Student: Which surface of the target does this nanobody cover? The target is an ImmA/IrrE family metallo-endopeptidase from Schleiferilactobacillus harbinensis.

Target sequence: MNSDLLDYLLGVAWDNGIGYKLTPMDDDHWLPVYLPTHNLIIINTNWYISQQIPLQLAHEIGHALNGDSEYEYQACFSASSKVENEATRRGLELIIPHVYENIEPCDANYQHFMEALAIPSHYTSMVVGIIDNFFIEREN

Starting nanobody: QVQLVESGGGLVQPRGSLRLSCAASGFTSSVLLYSWYRQAPGKEREMVSTIIVPDDLTNYSDSVKGRFTISRDNAKNTVYLHMNSLKPEDTAVYYCNALLNGDIPWGQGTQVTVSS

Predicted structure:
Amino acid sequence: MNSDLLDYLLGVAWDNGIGYKLTPMDDDHWLPVYLPTHNLIIINTNWYISQQIPLQLAHEIGHALNGDSEYEYQACFSASSKVENEATRRGLELIIPHVYENIEPCDANYQHFMEALAIPSHYTSMVVGIIDNFFIEREN
Amino acid sequence: QVQLVESGGGLVQPRGSLRLSCAASGFTSSVLLYSWYRQAPGKEREMVSTIIVPDDLTNYSDSVKGRFTISRDNAKNTVYLHMNSLKPEDTAVYYCNALLNGDIPWGQGTQVTVSS
């Protein structure tokens, strides 16, 4: 468990007035959810791939920061793929600067980063793009 | 199959009261939250109230706060909306839904009409 990253993300939620409830659900496949009606994130601490929990939290923070107003949760075959994709982007934009703040570009290893957080491979181009932009912005 | 059936709608006078029921059946997983929504003719569907299970943490839209109360009865798998001080602008079809793991079933709706 990456407790430093998790503590950082909980701090981001707190600083933005976003409530959170980290709780073991009765199903280790119970999906994370952002409830706009309560401005509340619910994360299943029983999730079967515990390395994914930081990105799950960041994704739900992304929904809150993007102002998404519908139930923003990963129902199977949801038509809201753009909204979900932007929530993931926003979440990675929170994680990557924190993880990479003291890392030189020559030492950056996006594959280790993705493996540590069990990030699905279909996000590779998004991850690489955000890392590259982080280093560009840091130079300026 | 998960089903939600609303009942209790009808015609009511202004400042009157009404209790809506949403009977839930066929659950295969725990319910995280129940909600009431409403939709008036020509308007978008809007949230009225929510209740989070198991904490019974409630929330209300500003337009109904202080007049409506959401509650539930665990033994009956039923959610209620107690509507007091009804106004003509409360006229709408009222829907309940539930948030399950990976699914958001909706009821068919019940009409509430507050006479002018």
């Amino acid at each position: 468990m990456n407790s430093d990253l998790l503590d950082y993300l909980l701090g981001v939620a707190w600083d933005n007035g976003i409530g959170y409830k980290l709780t073991p659900m009765d199903d280790d496949h119970w999906l994370p959810v952002y409830l706009p009606t309560h401005n509340l994130i619910i994360i299943n601490t029983n999730w079967y791939i515990s390395q994914q929990i930081p990105l799950q939290l960041a994704h739900e923070i992304g929904h809150a920061l993007n102002g998404d107003s519908e139930y923003e949760y990963q129902a199977c075959f949801s038509a809201s793929s753009k909204v979900e994709n932007e929530a993931t982007r926003r979440g990675l934009e929170l994680i990557i600067p924190h993880v990479y703040e003291n890392i030189e570009p020559c030492d950056a290893n996006y594959q280790h980063f993705m493996e540590a957080l069990a990030i699905p491979s279909h996000y590779t181009s998004m991850v690489v793009g955000i890392i590259d932009n982080f280093f560009i912005e840091r130079e300026n | 199959q998960v089903q939600l059936v609303e009942s209790g709608g009808g015609l009511v006078q202004p400042r009157g009261s009404l209790r809506l029921s949403c009977a839930a059946s066929g659950f295969t997983s725990s319910v995280l939250l129940y909600s009431w929504y409403r939709q008036a003719p020509g308007k978008e569907r809007e949230m009225v109230s929510t209740i989070i299970v198991p904490d019974d943490l409630t929330n209300y839209s500003d337009s109904v706060k202080g007049r409506f109360t959401i509650s539930r009865d665990n033994a009956k798998n039923t959610v209620y909306l107690h509507m007091n001080s009804l106004k003509p602008e409360d006229t709408a079809v009222y829907y309940c839904n539930a948030l399950l793991n990976g699914d958001i079933p909706w009821g068919q709706g019940t009409q509430v009409t507050v006479s002018s």

Tutor: It covers strands bearing the target's K21, L35 and I42, loops bearing D26, W30, T37 and H38, and helical Y73. The binder's CDR1 lies against W30, L35 and I42, CDR2 runs from K21 to H38, and CDR3 reaches W30 and Y73. Numbering is sequential along each chain, with no antibody scheme. Structures and effects on binding alike are computed rather than measured, and reflect how a prediction model rates the interface.

Student: What does the substitution L100D do in the binder's CDR3?

Tutor: Predicted affinity is lower. L100 only grazes the target's W30, yet with aspartate the model cannot place the binder reliably. So faint a contact hardly explains that; leucine may help support the loop itself.

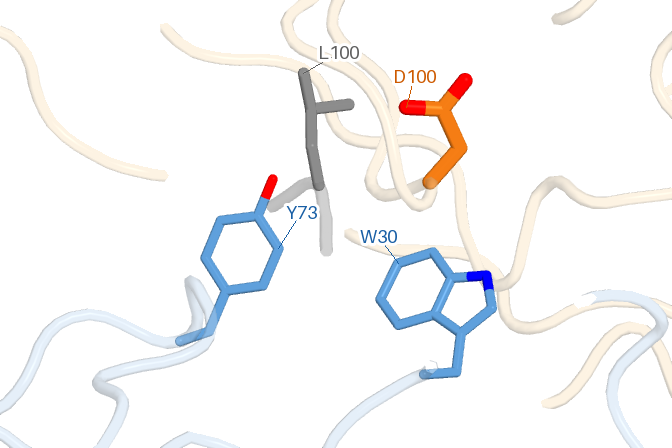
L100D is shown near the target's W30 and Y73, with the old side chain gray, the new one orange and target residues blue. In every panel, a dashed line is a polar contact in that particular model; the description keeps to bonds found in a majority of the models.

Student: And N101F, next door?

Tutor: It is predicted to diminish binding sharply. N101 hydrogen-bonds to the backbone of the target's H29 and L31 while resting against W30. Phenylalanine has no polar side-chain atoms to make those bonds, which probably explains why no dependable pose emerges.

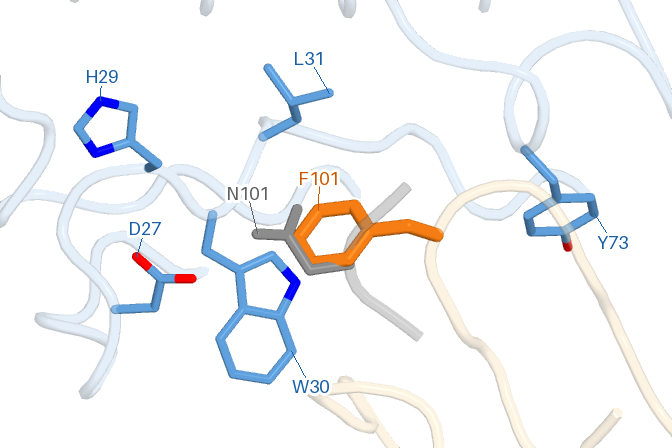
N101F is shown with the target's D27, H29, W30, L31 and Y73.

Student: How does G102T fare in the same loop?

Tutor: It is inferior by the score. G102 just brushes the target's C76, and the threonine variant has no trustworthy placement. Glycine allows backbone angles that a branched residue resists, so the cost may lie in loop shape.

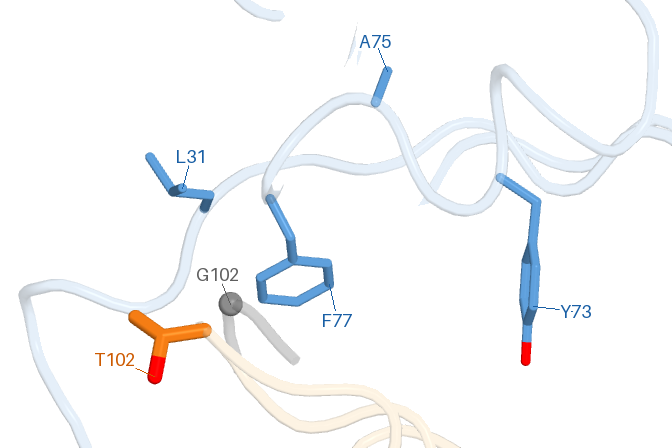
G102T is shown with the target's L31, Y73, A75 and F77.

Student: What about N101Y?

Tutor: Predicted affinity is much lower, and the pose is uncertain. Tyrosine can hydrogen-bond, but its hydroxyl sits at the far end of a large ring. It presumably cannot stand in for asparagine's short amide against the backbone of the target's H29 and L31.

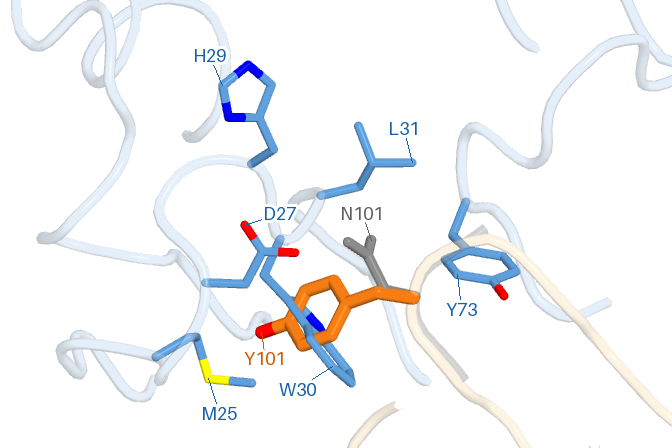
N101Y, laid onto the earlier design's pose, is shown with the target's M25, D27, H29, W30, L31 and Y73.

Student: What happens with S30K in CDR1?

Tutor: This step is predicted to diminish binding. The binder's S30 hydrogen-bonds to the target's D26 and sits against W30. Lysine could in principle pair with that aspartate, but the model finds no convincing arrangement. Its long chain may overshoot a partner that serine already reaches.

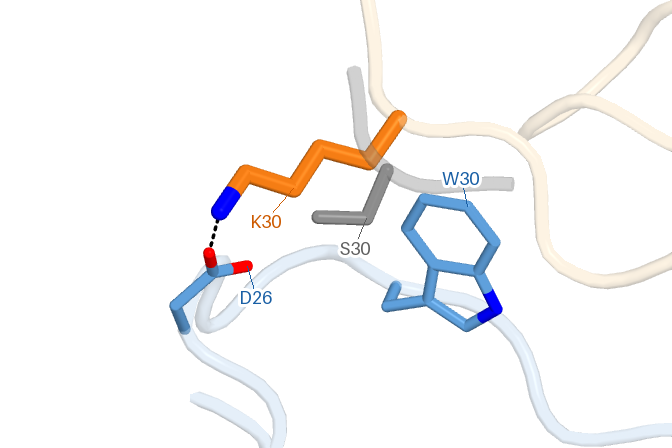
S30K is shown with the target's D26 and W30.

Student: And L99T, back in CDR3?

Tutor: By the score, it is inferior. L99 lies against the ring of the target's Y73, while the threonine variant has no settled pose. Being shorter and more polar, threonine likely covers that aromatic surface less well.

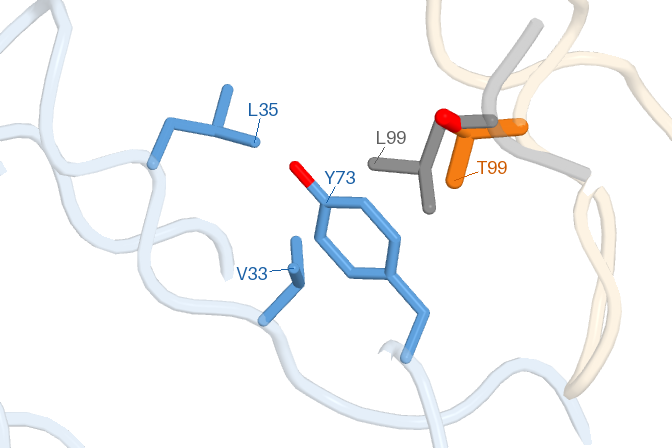
L99T is shown with the target's V33, L35 and Y73.

Student: How does S30H compare?

Tutor: Predicted affinity is lower here too, with no reliable placement. Histidine can hydrogen-bond, but like lysine it is much larger than serine. Together they suggest that the spot beside the target's D26 and W30 suits a small polar group.

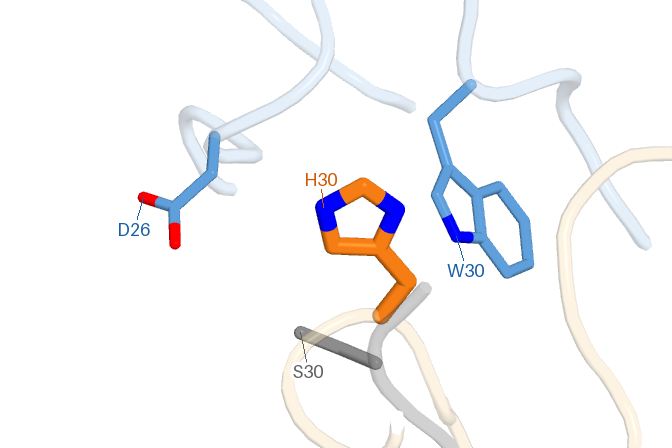
S30H is shown with the target's D26 and W30.

Student: What of S35H, at the end of CDR1?

Tutor: It is predicted to diminish binding, so the starting sequence remains the working design. S35 has no consistent contact with the target, yet histidine leaves the pose in doubt. The contacts do not explain this, though a ring might crowd neighboring binder residues.

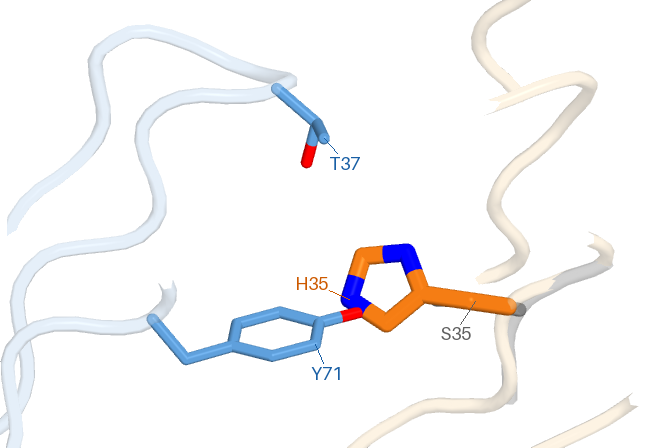
S35H, laid onto the earlier design's pose, is shown with the target's T37 and Y71.

Student: What does D55Y do in CDR2?

Tutor: It is predicted to boost binding, and it enters the working design. D55 forms a salt bridge with the target's K21. Tyrosine gives that up, lying against K21 and T23 on the strand and hydrogen-bonding to T23. Lysine has a long hydrocarbon stem, and covering it with a ring may be worth more than an exposed charge pair.

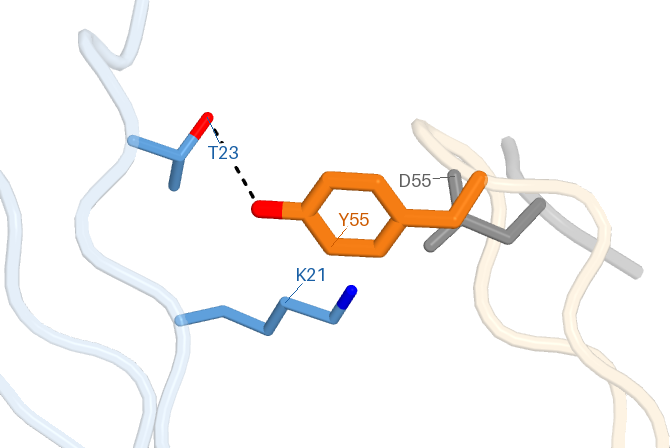
D55Y is shown with the target's K21 and T23.

Student: And L57E on top of that?

Tutor: Predicted affinity is higher, so E57 is carried forward with Y55. L57 makes no lasting contact with the target, whereas glutamate forms a salt bridge with K21. The likely benefit is that this lysine has an acidic partner again while the tyrosine stays beside it.

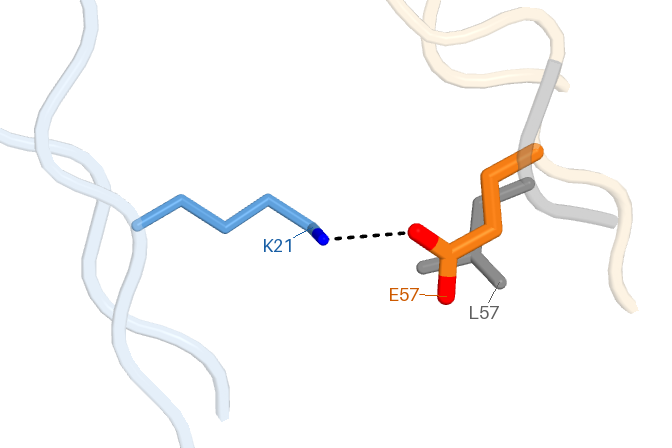
L57E is shown with the target's K21.

Student: How does Y55L fare?

Tutor: It is inferior to the working design by the score, so tyrosine stays. Y55 at this point lies against the target's K21 and T23, but leucine reaches only K21. A nonpolar side chain alone seems insufficient, and the ring's breadth may matter.

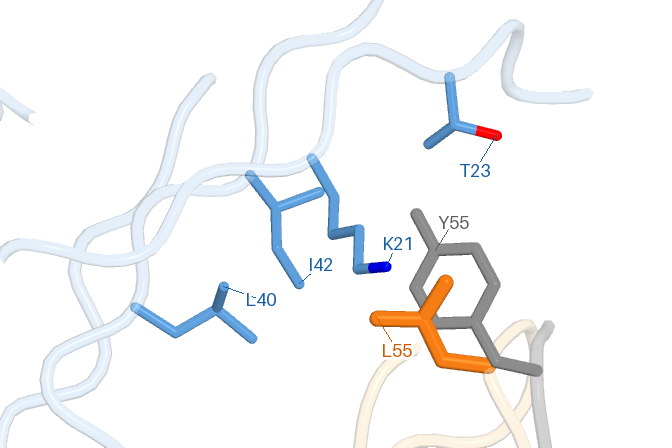
Y55L is shown with the target's K21, T23, L40 and I42.

Student: What about P54M, beside it?

Tutor: Predicted affinity is higher, and M54 joins the working design. Proline has no regular contact with the target, while the longer, flexible methionine settles against T23. That added packing is a plausible cause, although removing proline also frees the backbone. In this model, Y55 keeps only its contact with K21, and the E57 salt bridge no longer appears.

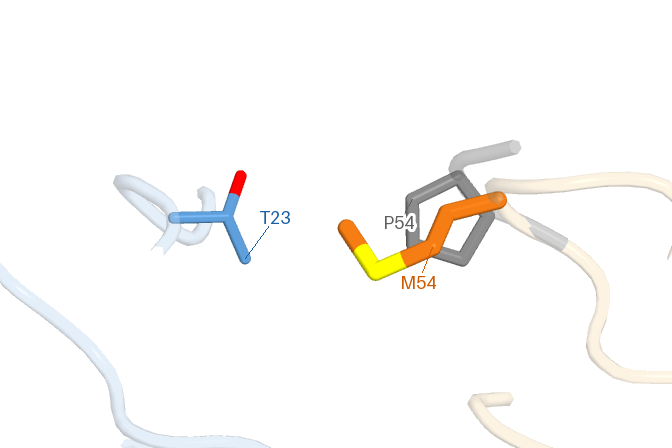
P54M is shown with the target's T23.

Student: And Y55E?

Tutor: It is predicted to diminish binding. Glutamate swaps tyrosine's packing against the target's K21 for a salt bridge, and the binder's L32 loses touch with the target's V33. Aspartate, leucine and glutamate all trail tyrosine here, which suggests that a broad ring serves better than a charge or a smaller nonpolar group.

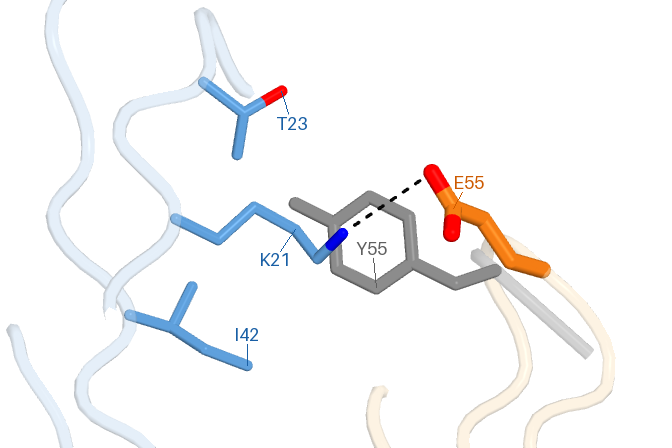
Y55E is shown with the target's K21, T23 and I42.

Student: What does G102T do in the present working design?

Tutor: Once more it is inferior by the score. This time there is a pose, in which threonine, like glycine, only skims the target's L31. Elsewhere, the binder's E57 regains its salt bridge with K21, but its S30 loses a hydrogen bond to the target's W30. Threonine adds no real contact in either background that would offset a possibly strained loop, so glycine stays.

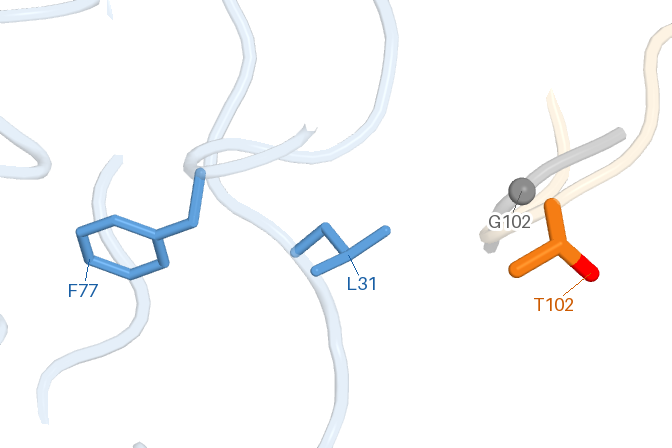
G102T is shown with the target's L31 and F77.

Student: How about N101L?

Tutor: Predicted affinity is far lower, and the binder cannot be placed with confidence. Leucine is close to asparagine in size but cannot hydrogen-bond to the backbone of the target's H29 and L31. Bulk alone is therefore unlikely to explain the aromatic results; all of these replacements lack the short amide.

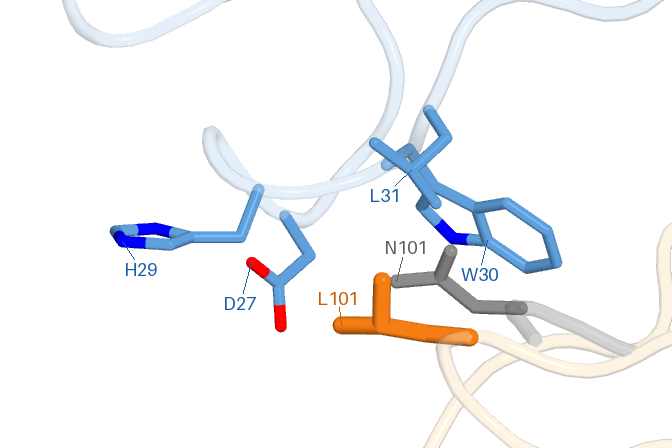
N101L is shown with the target's D27, H29, W30 and L31.

Student: And T58Y in CDR2?

Tutor: By the score, it is greatly inferior. T58 has a glancing contact with the target's H38, and tyrosine finds no stable partner. The binder's T50 gains packing against H38 and its E57 pairs with K21, while its L32 loses the target's V33. These shifts do not clearly account for so large a drop.

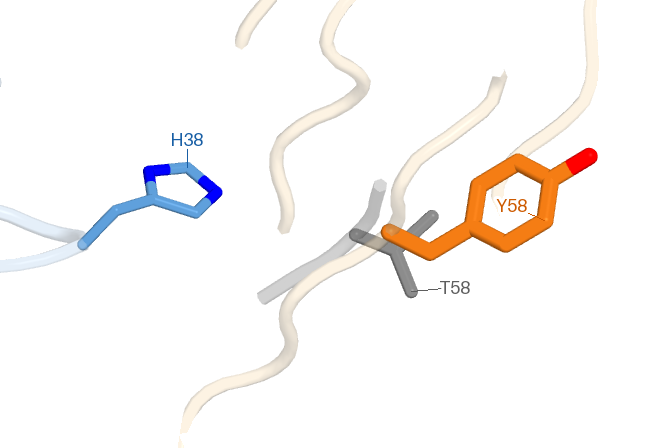
T58Y is shown with the target's H38.

Student: What does L32E do in CDR1?

Tutor: It is predicted to diminish binding greatly. L32 nestles among the target's W30, V33 and I42, and with glutamate no credible pose remains. Placing a charge in that hydrophobic patch probably costs both the packing and the acid's hydration.

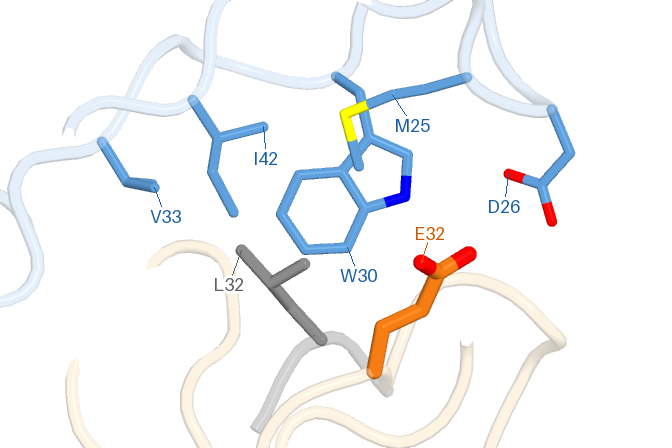
L32E, laid onto the earlier design's pose, is shown with the target's M25, D26, W30, V33 and I42.

Student: Which design comes out best overall?

Tutor: The one carrying P54M, D55Y and L57E, all in CDR2. Its predicted affinity is much higher than that of the start, though the modelled interface is only moderately confident.

Final nanobody: QVQLVESGGGLVQPRGSLRLSCAASGFTSSVLLYSWYRQAPGKEREMVSTIIVMYDETNYSDSVKGRFTISRDNAKNTVYLHMNSLKPEDTAVYYCNALLNGDIPWGQGTQVTVSS

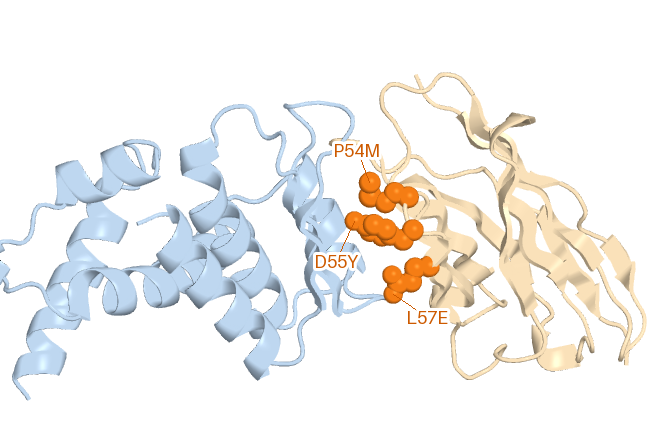
The whole final complex is shown with the target pale blue, the binder pale orange and the side chains that differ from the start as orange spheres.

Student: So what does this target want from a binder?

Tutor: Around the target's W30, the predictions favor asparagine at binder position 101 for the backbone of H29 and L31, a small serine at 30 for D26, and hydrophobic leucine at 32 for W30, V33 and I42. Leucine at 99 suits the target's Y73. The binder's L33, M47, T50, I52 and N59 cover the target's L35, T37 and H38, but their alternatives are untested.

Along the strand bearing the target's K21 and T23, the predictions favor methionine at binder position 54, tyrosine at 55 and glutamate at 57, although that salt bridge comes and goes between models.

They argue against losing the amide at 101, acids at 32, 55 or 100, threonine at 99 or 102, and bulky replacements at 30, 35 or 58, even where the original residue hardly meets the target.